The target was a DinB-like domain-containing protein from Paenibacillus.

Target sequence: MLQRPQANEFDSYFTKYVYNVGDKNINQFLRDQEQNIVHLYNTLSEKEAEHRYAPGKWSAKETLGHINDSERIMSYWLLSVARGDQTDLPGYDQETYVNHGDFNKSEVAALIADFQRARQSTLSLLDSISPAAWVRTGVVVHKRVTARTILYIIAGHTEHHMNIIKHYGNRLT

Starting minibinder sequence: RPLSPEEREVRRKLRELERKYPAHEGPPDPFKGNDTYSSPDYDDPVPEEVAKEYSRLLHRLYELEQQ

Predicted structure:
Amino acid sequence: MLQRPQANEFDSYFTKYVYNVGDKNINQFLRDQEQNIVHLYNTLSEKEAEHRYAPGKWSAKETLGHINDSERIMSYWLLSVARGDQTDLPGYDQETYVNHGDFNKSEVAALIADFQRARQSTLSLLDSISPAAWVRTGVVVHKRVTARTILYIIAGHTEHHMNIIKHYGNRLT
Amino acid sequence: RPLSPEEREVRRKLRELERKYPAHEGPPDPFKGNDTYSSPDYDDPVPEEVAKEYSRLLHRLYELEQQ
């Protein structure tokens, strides 16, 4: 039952992330997204990838580090809800994580490789989730959501950040 | 497919909000459970009521598209 979630499966809080995936097959979307990230980041020099285009904004390296952190955390959300856990699952302070991750000190290639490993772990998790489990409802950050919606949030959140990099990355050149 | 009158109105309202608040670039932070923007992803915060209305309209649009 890995299909686009119905509107009643998630709080409106998450709707923009679901929209970022659109009608595309989610498995193909995730594979294409991985390749699009690899392509995008390979166009950046180390200096370009470390540049912050305005005060208080993340560099491309920091953004990819954030994507990697968030995929691991949201994969925990997905695992828990798919396994029937009814705990209200916590969020996290993404700014603190980026500040302490020191992602500008990592090479672009290392951040890409880490993203690919995180995405492969996510894809492996999908193989362990039964058809019935995809429509199980849990709670994350006080909001009701199904397991398959969390997968769409993973994809849509990553797509959101790719769109930001594309739009504000043009200011680097 | 042709858009219903309600769908046209929801789309119009969304475009109006996007025009009035052009610094609004994306959804609420998925990790904090609130509707306010305070992350480095955004140029300026939007008022909380704007963020809530945008989310409501977008969710209603999603419902209409599935009918």

Nothing here was measured experimentally; all structures and binding effects are computational predictions.

## Variant 1: position 35

Changing aspartate 35 to tyrosine was expected to make the binder hold the target more tightly. In this binder loop, aspartate had only grazed the target's Tyr13, whereas tyrosine packed against it. The broader aromatic surface probably outweighed a lost backbone hydrogen bond between binder Phe31 and target Tyr92. The change was kept.

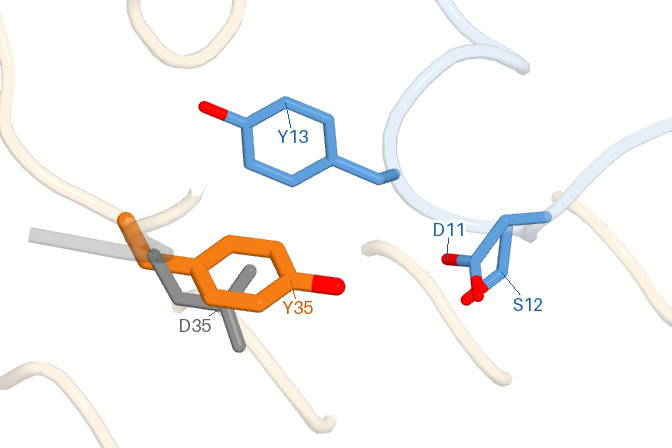
Aspartate 35 (gray) to tyrosine (orange), with target Asp11, Ser12 and Tyr13 in blue. Throughout, dashed lines are the polar contacts of just the one model drawn; only those that persist from model to model count as bonds in the text.

## Variant 2: positions 30, 61 and 63

Changing proline 30 to alanine, leucine 61 to alanine and glutamate 63 to asparagine rendered the binder less potent in the prediction than the best design so far. Loop residue Pro30 had rested against target Tyr17 and His157, and alanine reached neither. The other two positions, in the binder's second helix, kept their contacts. The missing proline ring was thus the likeliest cause, though it was not tested alone. All three changes were dropped.

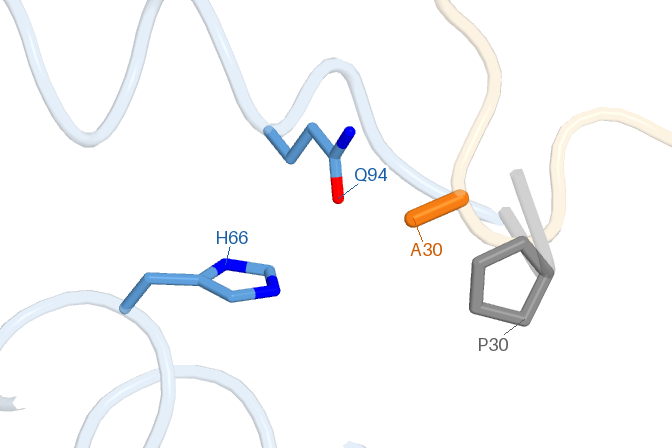
Proline 30 to alanine, with target His66 and Gln94.

## Variant 3: position 39

When introduced into the binder loop, serine 39 to isoleucine was predicted to impair binding. Serine had hydrogen-bonded to the backbone of target Gly56. Isoleucine, lacking a hydroxyl, apparently offered nothing in exchange, as it found no lasting contact. Serine stayed.

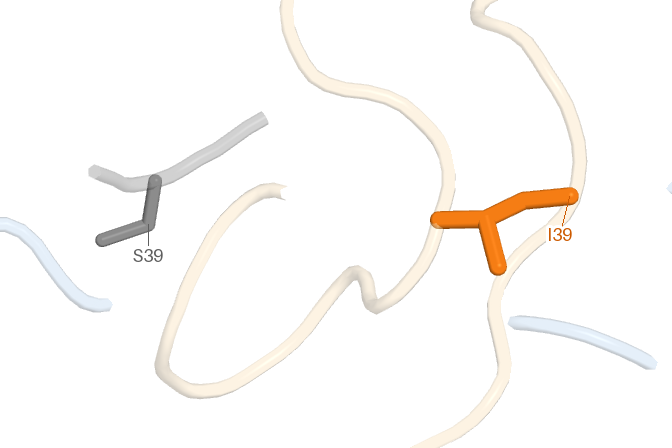
Serine 39 to isoleucine, with no target residue close enough to draw.

## Variant 4: positions 25, 33 and 58

With glutamate 25 to asparagine, glycine 33 to isoleucine and leucine 58 to proline, predicted engagement with the target faded. Position 25 remained peripheral. Ile33 packed against target Val141 but lost glycine's backbone hydrogen bond to target Tyr13. Leu58 had covered target Thr15, Lys16 and Tyr19, while proline, which also tends to disrupt helices, touched only Lys16. Either loss could have mattered, and the set was discarded.

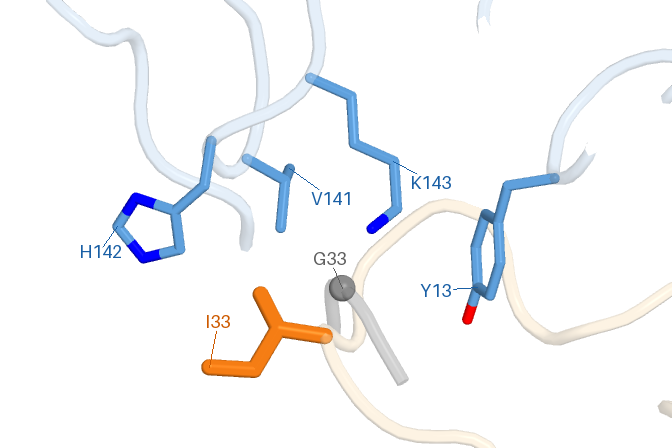
Glycine 33 to isoleucine, with target Tyr13, Val141, His142 and Lys143.

## Variant 5: positions 24, 40 and 51

After changing histidine 24 to asparagine, proline 40 to glutamine and alanine 51 to glycine, predicted affinity increased. Pro40 had no stable contact in the best design so far. Glutamine packed against target Trp58 and hydrogen-bonded to Trp58, Glu95 and the backbones of Gly56 and Trp58. Positions 24 and 51 stayed clear of the target, making glutamine the most plausible contributor, though its effect was not isolated. All three changes were carried forward.

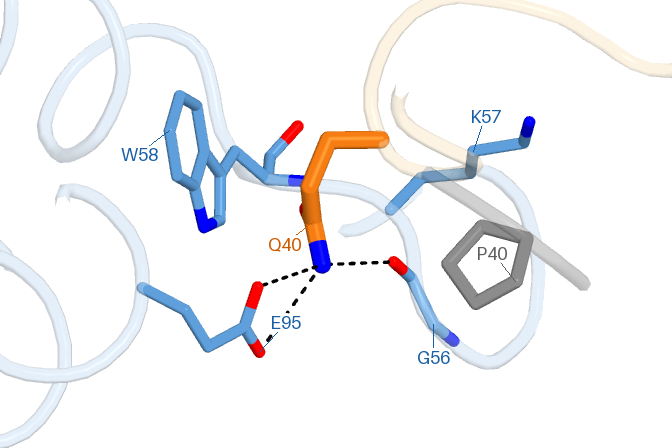
Proline 40 to glutamine, with target Gly56, Lys57, Trp58 and Glu95.

## Variant 6: positions 29, 34 and 40

As for aspartate 29 to asparagine, asparagine 34 to threonine and glutamine 40 to proline, this combination was modelled to bind more loosely. Loop positions 29 and 34 preserved their hydrogen bonds. Proline, however, gave up all of glutamine's interactions and merely brushed target Tyr53 and Lys57, while binder Asp41 lost target His160. This again suggested a role for position 40. None of the changes was kept.

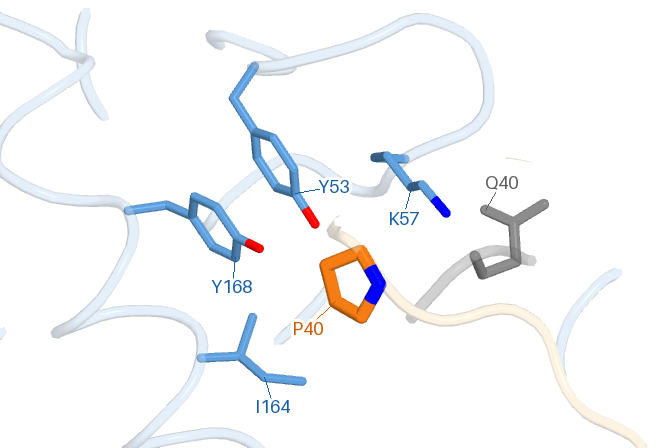
Glutamine 40 to proline, with target Tyr53, Lys57, Ile164 and Tyr168.

## Variant 7: position 33

One would have expected the glycine 33 to tyrosine variant to bind far more weakly than the best design so far. Glycine's backbone had hydrogen-bonded to target Tyr13 and Lys143. Tyrosine made no persistent contact, and binder Pro27 came away from target Tyr17 and His160. As with isoleucine earlier, a bulky side chain probably disturbed a loop shape that glycine allowed. Glycine was retained.

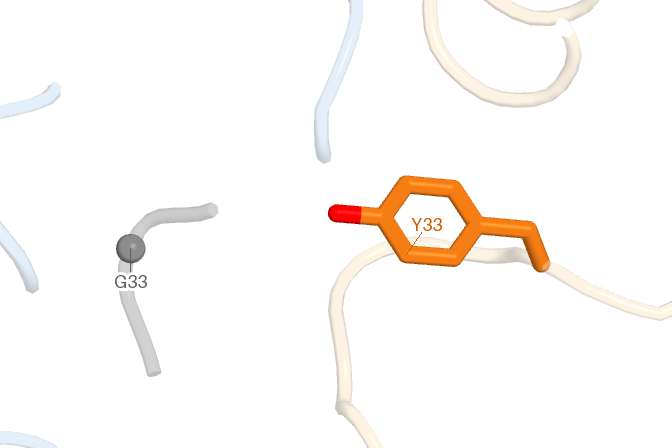
Glycine 33 to tyrosine, with no target residue near enough to show.

## Variant 8: position 35

Changing tyrosine 35 to phenylalanine left the binder much less potent by prediction. The ring still lay against target Tyr13 and also reached Lys143, but elsewhere binder Gly33, Gln40 and Asp43 lost polar interactions with target Lys143, Trp58 and Lys57, respectively. The hydroxyl may have helped position the loop, although the local contacts did not explain so large a drop. Tyrosine stayed.

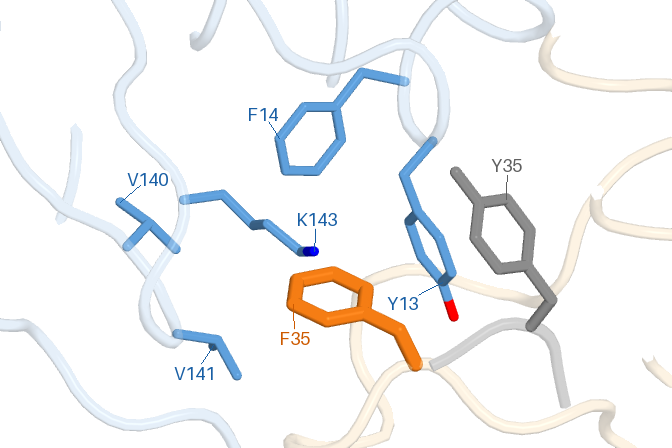
Tyrosine 35 to phenylalanine, with target Tyr13, Phe14, Val140, Val141 and Lys143.

## Variant 9: position 55

Placed in the binder's second helix, serine 55 to asparagine had essentially no effect on computed binding. Serine had packed against target Ser12, which asparagine only skimmed, so this contact seemed to contribute little. The change was not adopted.

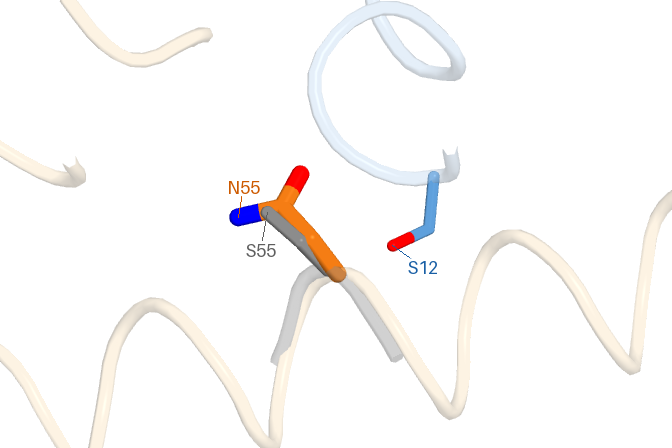
Serine 55 to asparagine, with target Ser12.

## Variant 10: position 25

The glutamate 25 to isoleucine variant's engagement with the target was predicted to intensify. Glutamate's backbone had hydrogen-bonded to target Lys16, yet isoleucine made no regular contact. Elsewhere, binder Tyr35 gained a hydrogen bond to the backbone of target Tyr13 and binder Leu61 settled against target Tyr19, while other contacts disappeared. The benefit was presumably indirect, since the contacts gave no clear explanation. Isoleucine was carried forward.

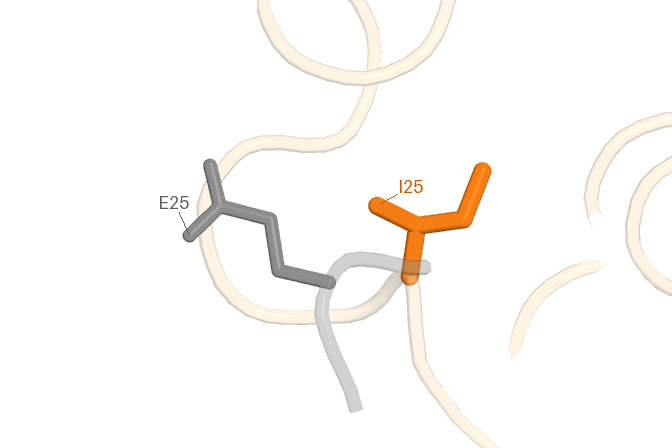
Glutamate 25 to isoleucine, with no target residue within drawing range.

## Variant 11: positions 3, 35 and 40

With leucine 3 to arginine, tyrosine 35 to aspartate and glutamine 40 to lysine, affinity was predicted to decrease. Position 3 made no lasting contact either way. Tyr35 had packed against target Tyr13 and hydrogen-bonded to its backbone and to Ser12, whereas aspartate scarcely reached Tyr13. Lys40 lost glutamine's hold on target Trp58 and only grazed Lys57 and Glu95. Both losses probably counted, and the variant was set aside.

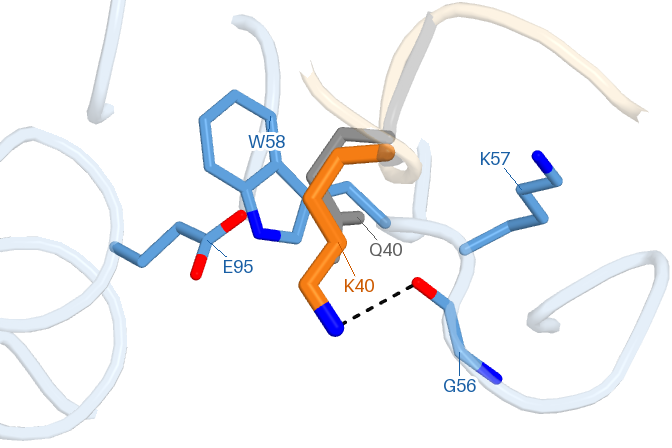
Glutamine 40 to lysine, with target Gly56, Lys57, Trp58 and Glu95.

## Variant 12: position 41

Turning to aspartate 41 to tyrosine, the modelled binding was looser. Aspartate had hydrogen-bonded to target His160 and packed against His160 and Ile164. Tyrosine kept Ile164 and gained hydrogen bonds to target Tyr53, Thr63 and Tyr168, but abandoned His160. Binder Phe31, Tyr35 and Gln40 also lost contacts, suggesting that the large ring was accommodated at the rest of the loop's expense. Aspartate remained.

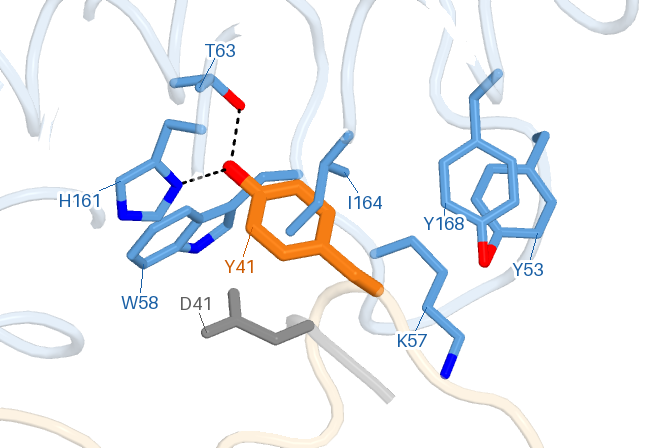
Aspartate 41 to tyrosine, with target Tyr53, Thr63, Ile164 and Tyr168 among the residues shown.

## Variant 13: position 40

The glutamine 40 to asparagine variant was expected to bind about as tightly as the best design so far. The shorter amide lost glutamine's hydrogen bonds but still packed against target Trp58. Proline and lysine had both lacked that packing, so it may have mattered more than the hydrogen bonds did. Glutamine was kept.

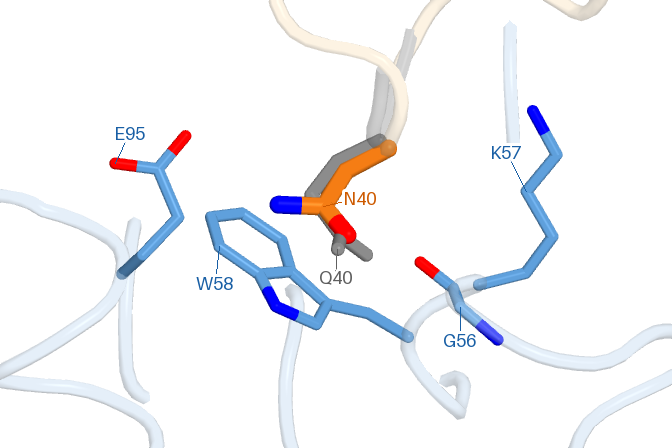
Glutamine 40 to asparagine, with target Gly56, Lys57, Trp58 and Glu95.

## Variant 14: position 27

Changing proline 27 to lysine lowered the binder's predicted potency. Proline had nestled against target Lys16, Tyr17 and His160, and lysine lost Tyr17. A flexible, positively charged chain beside the target's own lysine was probably a poor substitute for a compact ring that stiffened the loop. Proline stayed.

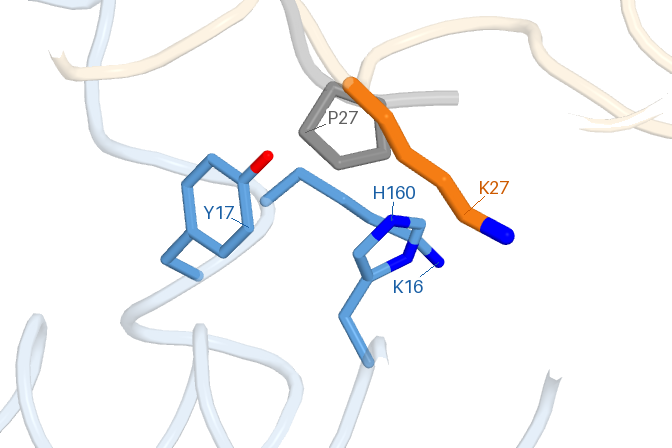
Proline 27 to lysine, with target Lys16, Tyr17 and His160.

## Variant 15: positions 29, 31 and 41

Introduced together, aspartate 29 to glutamate, phenylalanine 31 to isoleucine and aspartate 41 to asparagine severely impaired predicted binding. Phe31 had filled a pocket lined by target Ser70, Met74, Trp77, Gly91, Tyr92 and His157; the smaller isoleucine retained only Met74, Trp77 and Tyr92. Glu29 traded a hydrogen bond to target Gln94 for bonds to His66, His157 and His161, while Asn41 lost target His160. An underfilled pocket was a plausible cause, but the effects could not be separated. All were discarded.

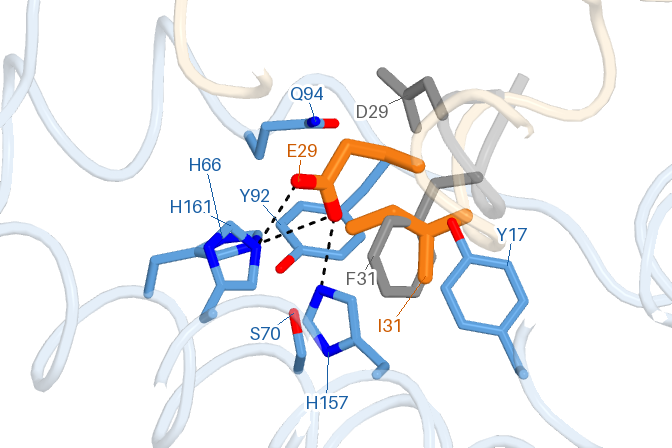
Phenylalanine 31 to isoleucine and aspartate 29 to glutamate, with target His66, Ser70, Tyr92, Gln94 and His157 among the residues shown.

## Variant 16: position 65

In the glutamate 65 to methionine variant, computed engagement with the target faded sharply. Near the end of the second helix, glutamate had both hydrogen-bonded to and packed against target Tyr19. Methionine did neither, and binder Leu61 and Tyr62 also lost interactions with that tyrosine. The carboxylate probably helped anchor this end of the helix, and it was retained.

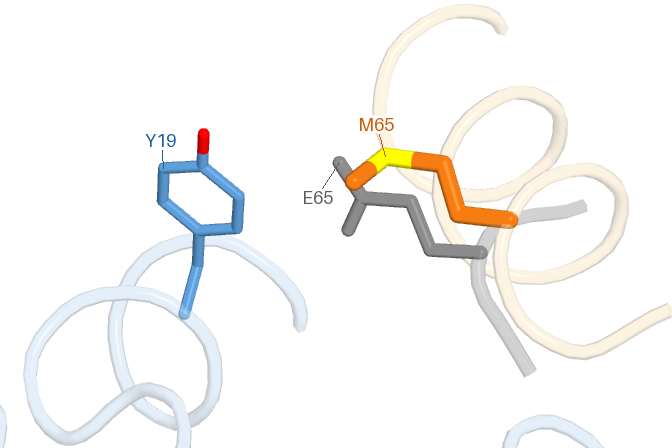
Glutamate 65 to methionine, with target Tyr19.

## What the predictions favored

The best design overall was variant 10, predicted to bind far better than the start and with a confidently modelled interface. It carried histidine 24 to asparagine, glutamate 25 to isoleucine, aspartate 35 to tyrosine, proline 40 to glutamine and alanine 51 to glycine.

Final sequence: RPLSPEEREVRRKLRELERKYPANIGPPDPFKGNYTYSSQDYDDPVPEEVGKEYSRLLHRLYELEQQ

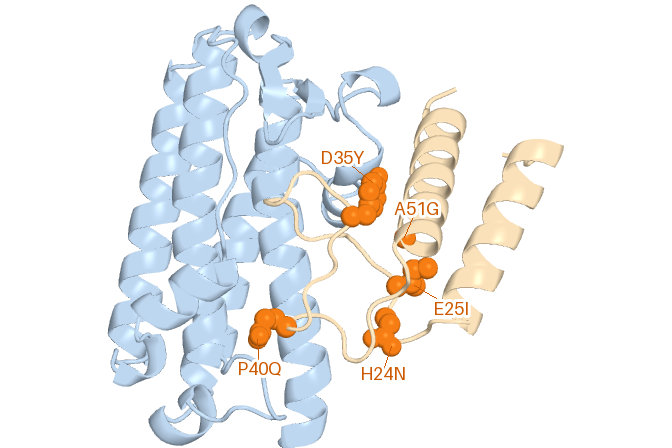
The final complex, with the target pale blue, the binder pale orange and the changed side chains as orange spheres.

The predictions favored a binder that gripped this target with a long loop and a helix. In the loop, they favored Pro27 and Pro30 against target Tyr17, an aromatic Phe31 in the pocket around target Met74 and Trp77, glycine at 33, and tyrosine specifically at 35 against target Tyr13. Further along, they preferred a small polar Ser39, glutamine or asparagine at 40 against target Trp58, and Asp41 beside target His160. The evidence for Pro30 and Phe31 came only from combined changes.

On the helix, Leu58, His59 and Tyr62 covered the target's surface around Thr15 and Tyr19, though the last two were never varied. Position 65 called for a hydrogen-bonding partner for target Tyr19, such as glutamate. The changes to avoid were bulk at 33 or 41, lysine at 27, and removal of the polar groups at 35, 39 or 65, even when the replacement made new contacts of its own.